# Fitting a nanobody to the strands of a cytoplasmic protein

The site on this cytoplasmic protein consists mostly of strands, where nonpolar side chains lie among charged ones. A binder must cover the nonpolar surface while leaving polar groups with either a partner or access to water. Here the binder is a nanobody, edited in its three binding loops (CDR1 to CDR3). All structures and binding effects are computed predictions, with no experimental measurement behind them.

Target sequence: MDLDPVVTNPDAYRVIFENDRVRVLEYRDQPGHRTQPHQHPDSVMYTLSSFRRKLGVGGREVEVELQAGEARWLDAQEHYGENIGDSPTHTIFVELKEPAPGAAPGAAPAGGQPLGPSA

Starting nanobody: QVQLVESGGGLVQTGGSLRLSCAASGRTSSLSGSGWFRQAPGKEREFVSSISRSGRATFYANSVKGRFTISRDNAKNTVYLQMNSLKAEDTAVYYCAAAIFFIGGEMPPSQYQYWGQGTQVTVSS

Folding the sequences together gives this model.
Amino acid sequence: MDLDPVVTNPDAYRVIFENDRVRVLEYRDQPGHRTQPHQHPDSVMYTLSSFRRKLGVGGREVEVELQAGEARWLDAQEHYGENIGDSPTHTIFVELKEPAPGAAPGAAPAGGQPLGPSA
Amino acid sequence: QVQLVESGGGLVQTGGSLRLSCAASGRTSSLSGSGWFRQAPGKEREFVSSISRSGRATFYANSVKGRFTISRDNAKNTVYLQMNSLKAEDTAVYYCAAAIFFIGGEMPPSQYQYWGQGTQVTVSS
Repeated sequence: MDLDPVVTNPDAYRVIFENDRVRVLEYRDQPGHRTQPHQHPDSVMYTLSSFRRKLGVGGREVEVELQAGEARWLDAQEHYGENIGDSPTHTIFVELKEPAPGAAPGAAPAGGQPLGPSA
Repeated sequence: QVQLVESGGGLVQTGGSLRLSCAASGRTSSLSGSGWFRQAPGKEREFVSSISRSGRATFYANSVKGRFTISRDNAKNTVYLQMNSLKAEDTAVYYCAAAIFFIGGEMPPSQYQYWGQGTQVTVSS
């Protein structure tokens, strides 16, 4: 039921800052580590290491490779990941607590978004 | 499983405008972001612009900032590229691309899983 990263993957995610507008998570793993499925709200991901990962949702998987020092936007999504490279994954996620743009008044926080552009 | 079809290319004079469309069909619910790339004769395919599924994040190559605008209409499963103040240097085949996992910014072509066939844009004086 709860897809919060710190609940589903407590050995990999920890909270390093939080207020009423954002929560900042630190993620760390080693080669071969595979996460349980978890959900991020709209967030900015900042890489602290270079890594290669397999990411999956809904039975589809894709490989991604990023370099240290990159800032990336993630729409709210549920996924799992696996470190398929030779080096640890180390990233920061700045999770936004505001609703997605265009959400109905009183809608759930952005982390609950089930639909994207194709829905 | 996803098909992308570009349209809206053509011949236009310097300073003119064109609007490109990229209509997606098939299992489009799996897509998390879209981009536009272009390729001029004898050159490598280059990034033009990208947009997240939500539309909250948009990105542009420096060469097109202020002149091009990416947008999307999720009800129509269509991504647009409005190209204003066109220059001869914008002449290229423009390709729409879509990614299962979009992580923002300028992503290399290898990280997009679906591609359209391309639409020619020719800018003449």

Residues are numbered sequentially along each chain, not by an antibody scheme. Each design is built from and compared with the current lead. At first this is the starting nanobody, which has no reliable placement on the target.

## The three binding loops

The first design combines R53W in CDR2 with I103P, Q111D and Q113D in CDR3, and it underperforms in silico. It trades a positive charge for an aromatic ring, constrains the CDR3 backbone and adds negative charge. Neither it nor the starting nanobody is placed reliably, so contacts cannot explain the decline. The edits are dropped.

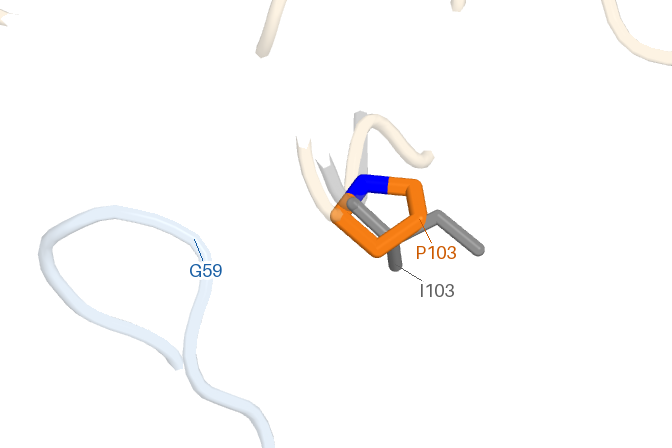
Binder edit I103P near target G59, with the old binder laid onto the new pose, the old side chain gray, the new one orange and the target blue. Throughout, dashed lines are the polar contacts of just the one model drawn; only those that persist from model to model count as bonds in the text.

A57G, in CDR2, is expected to enhance affinity. The nanobody now adopts a defined pose, with its G57 just grazing target W73. So light a contact hardly explains the gain, but removing the methyl group may give the loop room or flexibility to settle against the target. This design becomes the current lead.

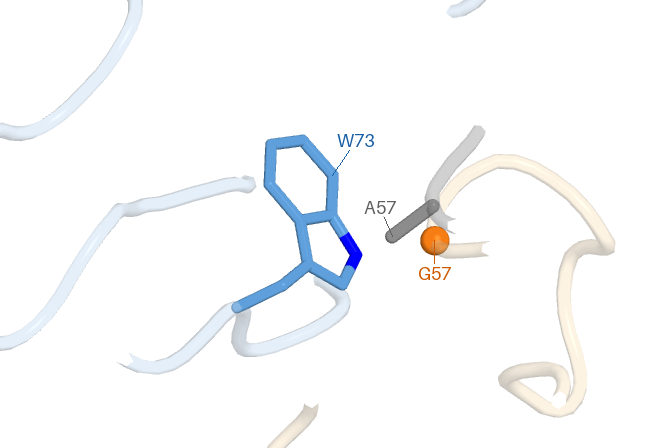
Binder edit A57G beside target W73.

With L31Y in CDR1, the modelled interface is essentially unchanged. Neither leucine nor tyrosine keeps a consistent contact with the target, so the added ring and hydroxyl apparently find no partner. L31 stays.

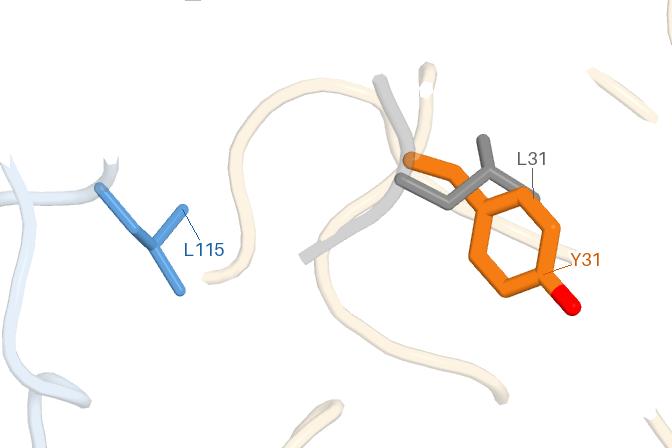
Binder edit L31Y, with target L115.

The combination of S29A in CDR1, R53L in CDR2, and Q111M and Y114T in CDR3 performs about as well in silico as the current lead. Binder position 29 has no lasting contact in either form. Position 53 keeps its hydrogen bond to target D75, which uses the binder backbone and so does not require arginine. Binder M111 rests against target V64, whereas glutamine only brushed target E65, but T114 loses the tyrosine's hydrogen bond to target R60. Gain and loss may cancel, and none of these edits is kept.

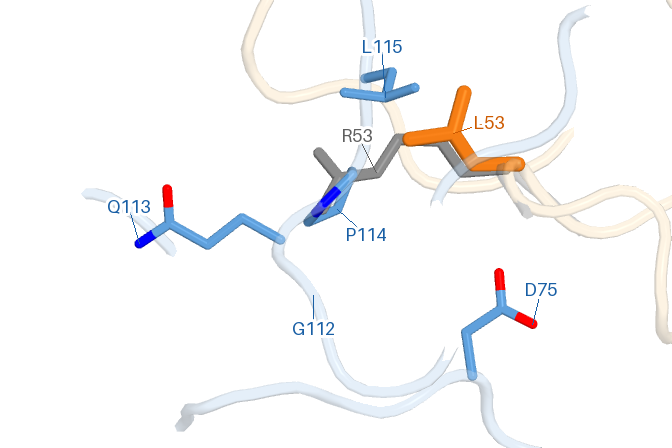
Binder edit R53L, with target D75, G112, Q113, P114 and L115.

## The surface around target R72 and L74

G104L, in CDR3, is expected to reduce affinity sharply. In the current lead, the backbone of binder G104 hydrogen-bonds to target R72 and to the backbone of target W73. With leucine there, the nanobody has no dependable pose. Such a close backbone approach probably leaves little room for a side chain, and glycine is retained.

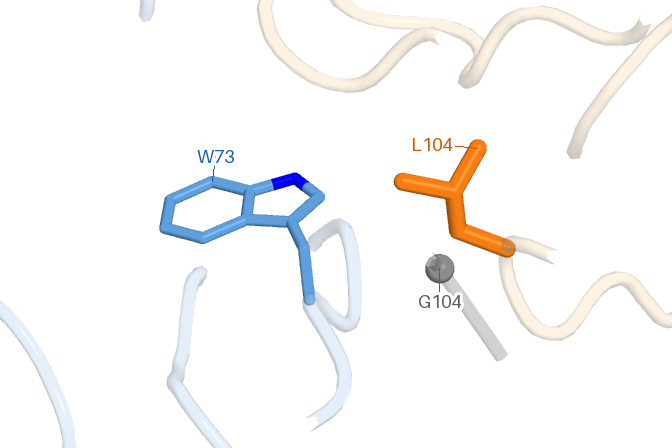
Binder edit G104L next to target W73.

The next design pairs S32R and S34N in CDR1 with I103L and Q113D in CDR3, and the modelled interface improves. Binder S32 only skimmed target D75, while the longer arginine lies against target V57 and hydrogen-bonds to the backbone of target E78. Binder N34, like the serine before it, makes no persistent contact. Binder I103 lay against target R72 and L74, with a backbone hydrogen bond to R72, whereas leucine sits among the nonpolar target residues L55, V64 and L74. At binder position 113, a faint contact with target V62 gives way to a salt bridge with target R60.

The pose also shifts, bringing binder F101 against target G56 and costing binder E106 its backbone hydrogen bond to target R72. Better nonpolar packing and charge pairing are plausible contributors, but no single edit can be credited. All four pass into the current lead.

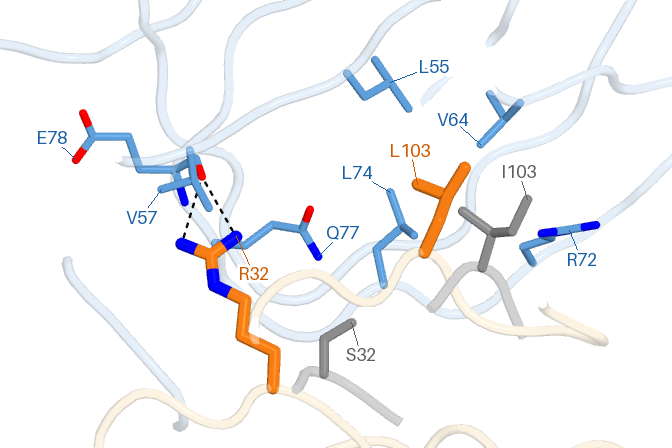
Binder edits I103L and S32R, with target L55, V57, V64, R72, L74, Q77 and E78.

With G105Q in CDR3, the design underperforms in silico by a wide margin. Glutamine both hydrogen-bonds to and leans on target R72, which glycine scarcely reached. However, the neighboring binder G104 loses its backbone hydrogen bond to R72, binder F101 leaves target G56, and binder R56 leaves target P101. The side chain seems to make its local contacts at the expense of the wider fit, so G105 stays.

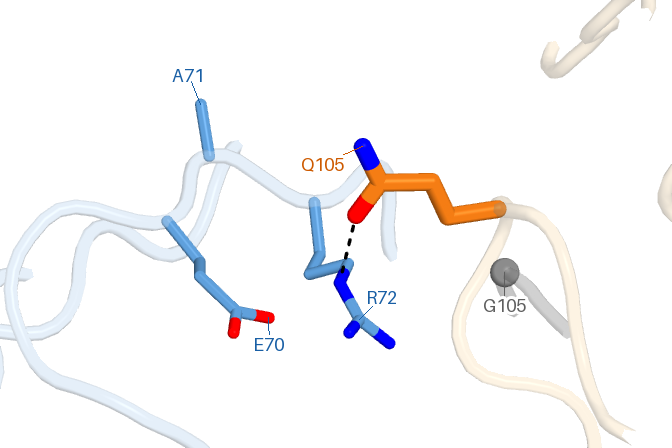
Binder edit G105Q, with target E70, A71 and R72.

## The central stretch of CDR3

F102T is expected to enhance affinity. Both phenylalanine and threonine make only glancing contact with target Q77. Elsewhere, binder R32 gains a hydrogen bond to Q77, while binder L103 loses its packing against target V64. A small polar residue may suit a position where the ring buries little target surface, although the contacts do not settle the cause. T102 joins the current lead.

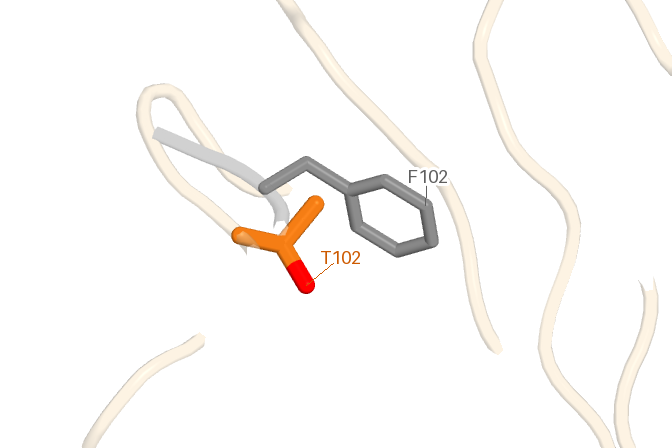
Binder edit F102T, with no target residue close enough to be drawn.

At the adjacent position, F101W makes the modelled interface deteriorate severely. Binder F101 nestles against target L55, G56, V57, V62 and H79, a largely nonpolar patch well suited to a phenyl ring. The tryptophan design has no reliable pose, which suggests that the larger indole does not fit. Phenylalanine is kept.

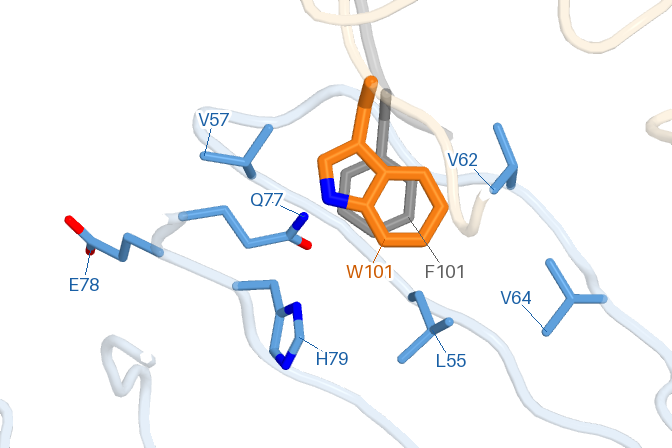
Binder edit F101W laid onto the earlier design's pose, with target L55, V57, V62, V64, Q77, E78 and H79.

G104S underperforms heavily in silico. The backbone of binder G104 hydrogen-bonds to target R72 in the current lead, but with serine the placement of the whole nanobody becomes uncertain. Since a small polar side chain fares as poorly as leucine, the position may need glycine's lack of bulk or its unusual backbone angles. The edit is discarded.

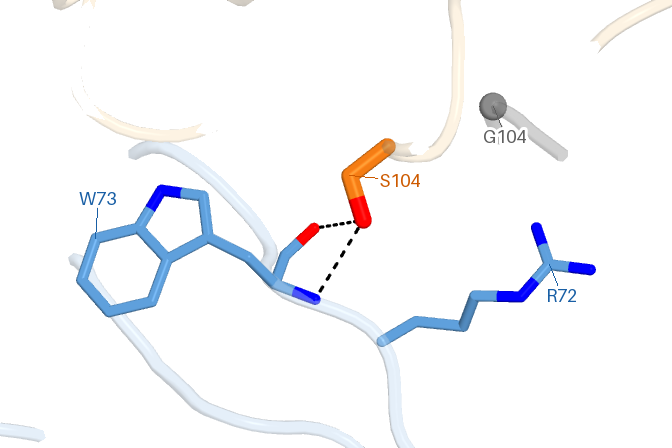
Binder edit G104S, with target R72 and W73.

A design carrying G57A in CDR2 with L103I, Q111L and D113Q in CDR3 is expected to reduce affinity greatly. In the current lead, binder G57 grazes target W73, L103 contacts target L55, and D113 pairs with target R60. Binder Q111 rests on target V62 and hydrogen-bonds to the backbone of target E63. The edited nanobody no longer takes a defined position. Three of the edits restore starting residues, so the result fits the earlier gains, but it cannot be assigned to any one change. The set is rejected.

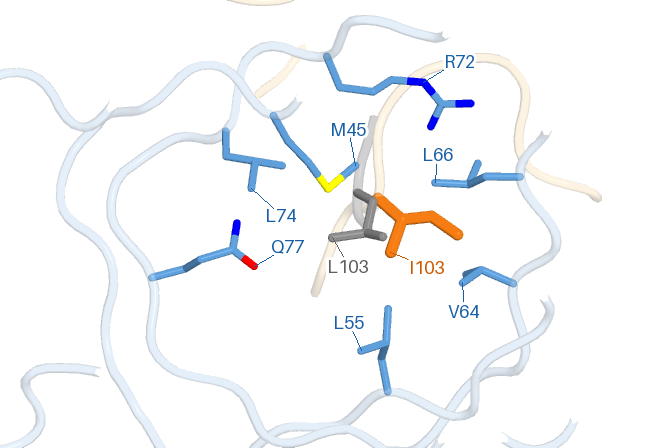
Binder edit L103I laid onto the earlier design's pose, with target M45, L55, V64, L66, R72, L74 and Q77.

The modelled interface deteriorates sharply with G105D. Binder G105 lies at the edge of contact with target R72, so an aspartate might seem a natural partner, yet no trustworthy pose emerges. Together with the glutamine result, this suggests that the loop needs glycine's compactness or flexibility more than a partner for R72. G105 remains.

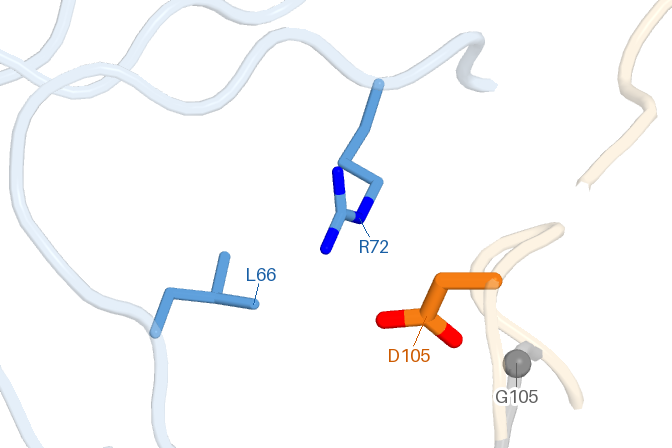
Binder edit G105D, with target L66 and R72.

G104R is likewise expected to reduce affinity substantially. The glycine's backbone hydrogen bond to target R72 is replaced by no identifiable interaction, because the pose is again unresolved. Repulsion from R72 could contribute, but leucine and serine are uncharged, so crowding or backbone strain better accounts for all three results. The current lead keeps G104.

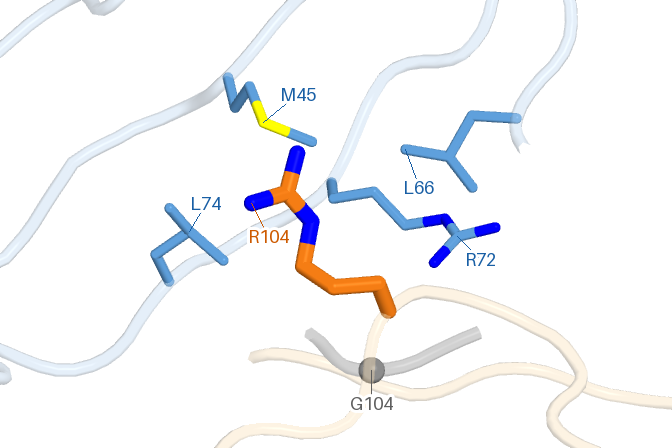
Binder edit G104R laid onto the earlier design's pose, with target M45, L66, R72 and L74.

## The target strand around R60 and V62

Q111A, in CDR3, outperforms the current lead in silico. Alanine keeps the contact with target V62 but gives up the glutamine's hydrogen bond to the backbone of target E63. The backbone of neighboring binder S110 now hydrogen-bonds to target R60, while binder R32 loses its bond to target Q77. A methyl group appears sufficient for the valine and may let the loop sit more favorably along this strand. The edit is carried forward.

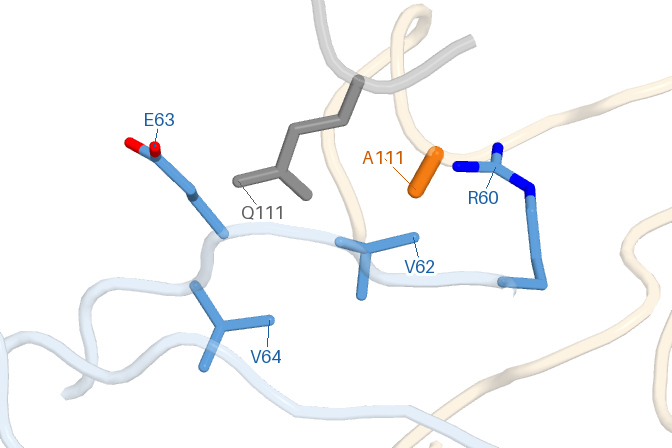
Binder edit Q111A, with target R60, V62, E63 and V64.

F101I leaves predicted affinity about the same. Isoleucine preserves the packing against target L55, G56, V57 and V62, and exchanges target H79 for target R60, which binder I100 no longer contacts. The patch thus seems to accept an aliphatic side chain as well as a phenyl ring, provided it is less bulky than tryptophan. With no clear gain, F101 stays.

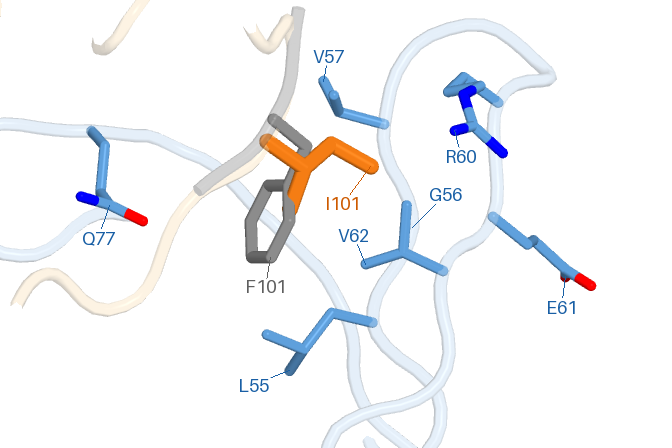
Binder edit F101I, with target L55, G56, V57, R60, E61, V62 and Q77.

## What the target asks of a binder

The best design overall carries S32R, S34N, A57G, F102T, I103L, Q111A and Q113D. It far outperforms the starting nanobody in silico, and its interface is predicted with confidence.

Final nanobody: QVQLVESGGGLVQTGGSLRLSCAASGRTSSLRGNGWFRQAPGKEREFVSSISRSGRGTFYANSVKGRFTISRDNAKNTVYLQMNSLKAEDTAVYYCAAAIFTLGGEMPPSAYDYWGQGTQVTVSS

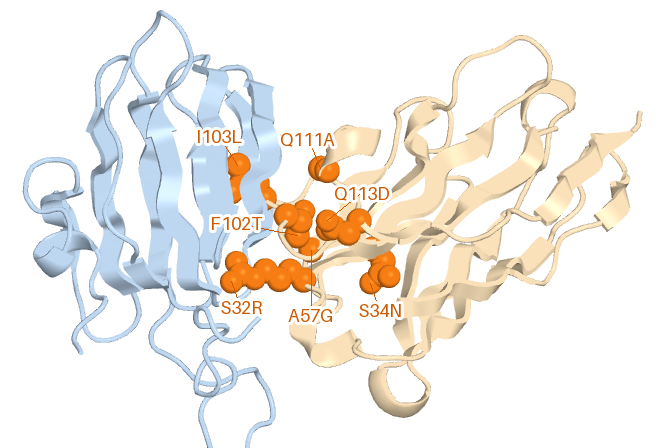
The final complex, with the target pale blue, the binder pale orange and side chains that differ from the start as orange spheres.

The predictions favor a nonpolar core supplied by CDR3. Binder position 101 takes phenylalanine or isoleucine against target L55, G56, V57 and V62. Binder L103 covers target M45, L55 and L74, M107 meets target V64, and a small A111 suffices at target V62.

Polar contacts surround this core. Binder D113 forms a salt bridge with target R60, which also engages the binder's I100 side chain and S110 backbone. In CDR2, S52, S54 and the backbone of R53 hydrogen-bond to target D75, while R56 pairs with target D42 and rests on W73. Binder R32 reaches target V57 and the backbone of E78. Several of these binder residues were never varied alone, so their roles are inferred from the model.

The predictions also favor glycine at binder positions 57, 104 and 105, and threonine over phenylalanine at 102. They argue against tryptophan at 101 and against adding side chains at 104 or 105, even ones that look complementary to target R72, where the favored contact is a hydrogen bond from the backbone of binder G104.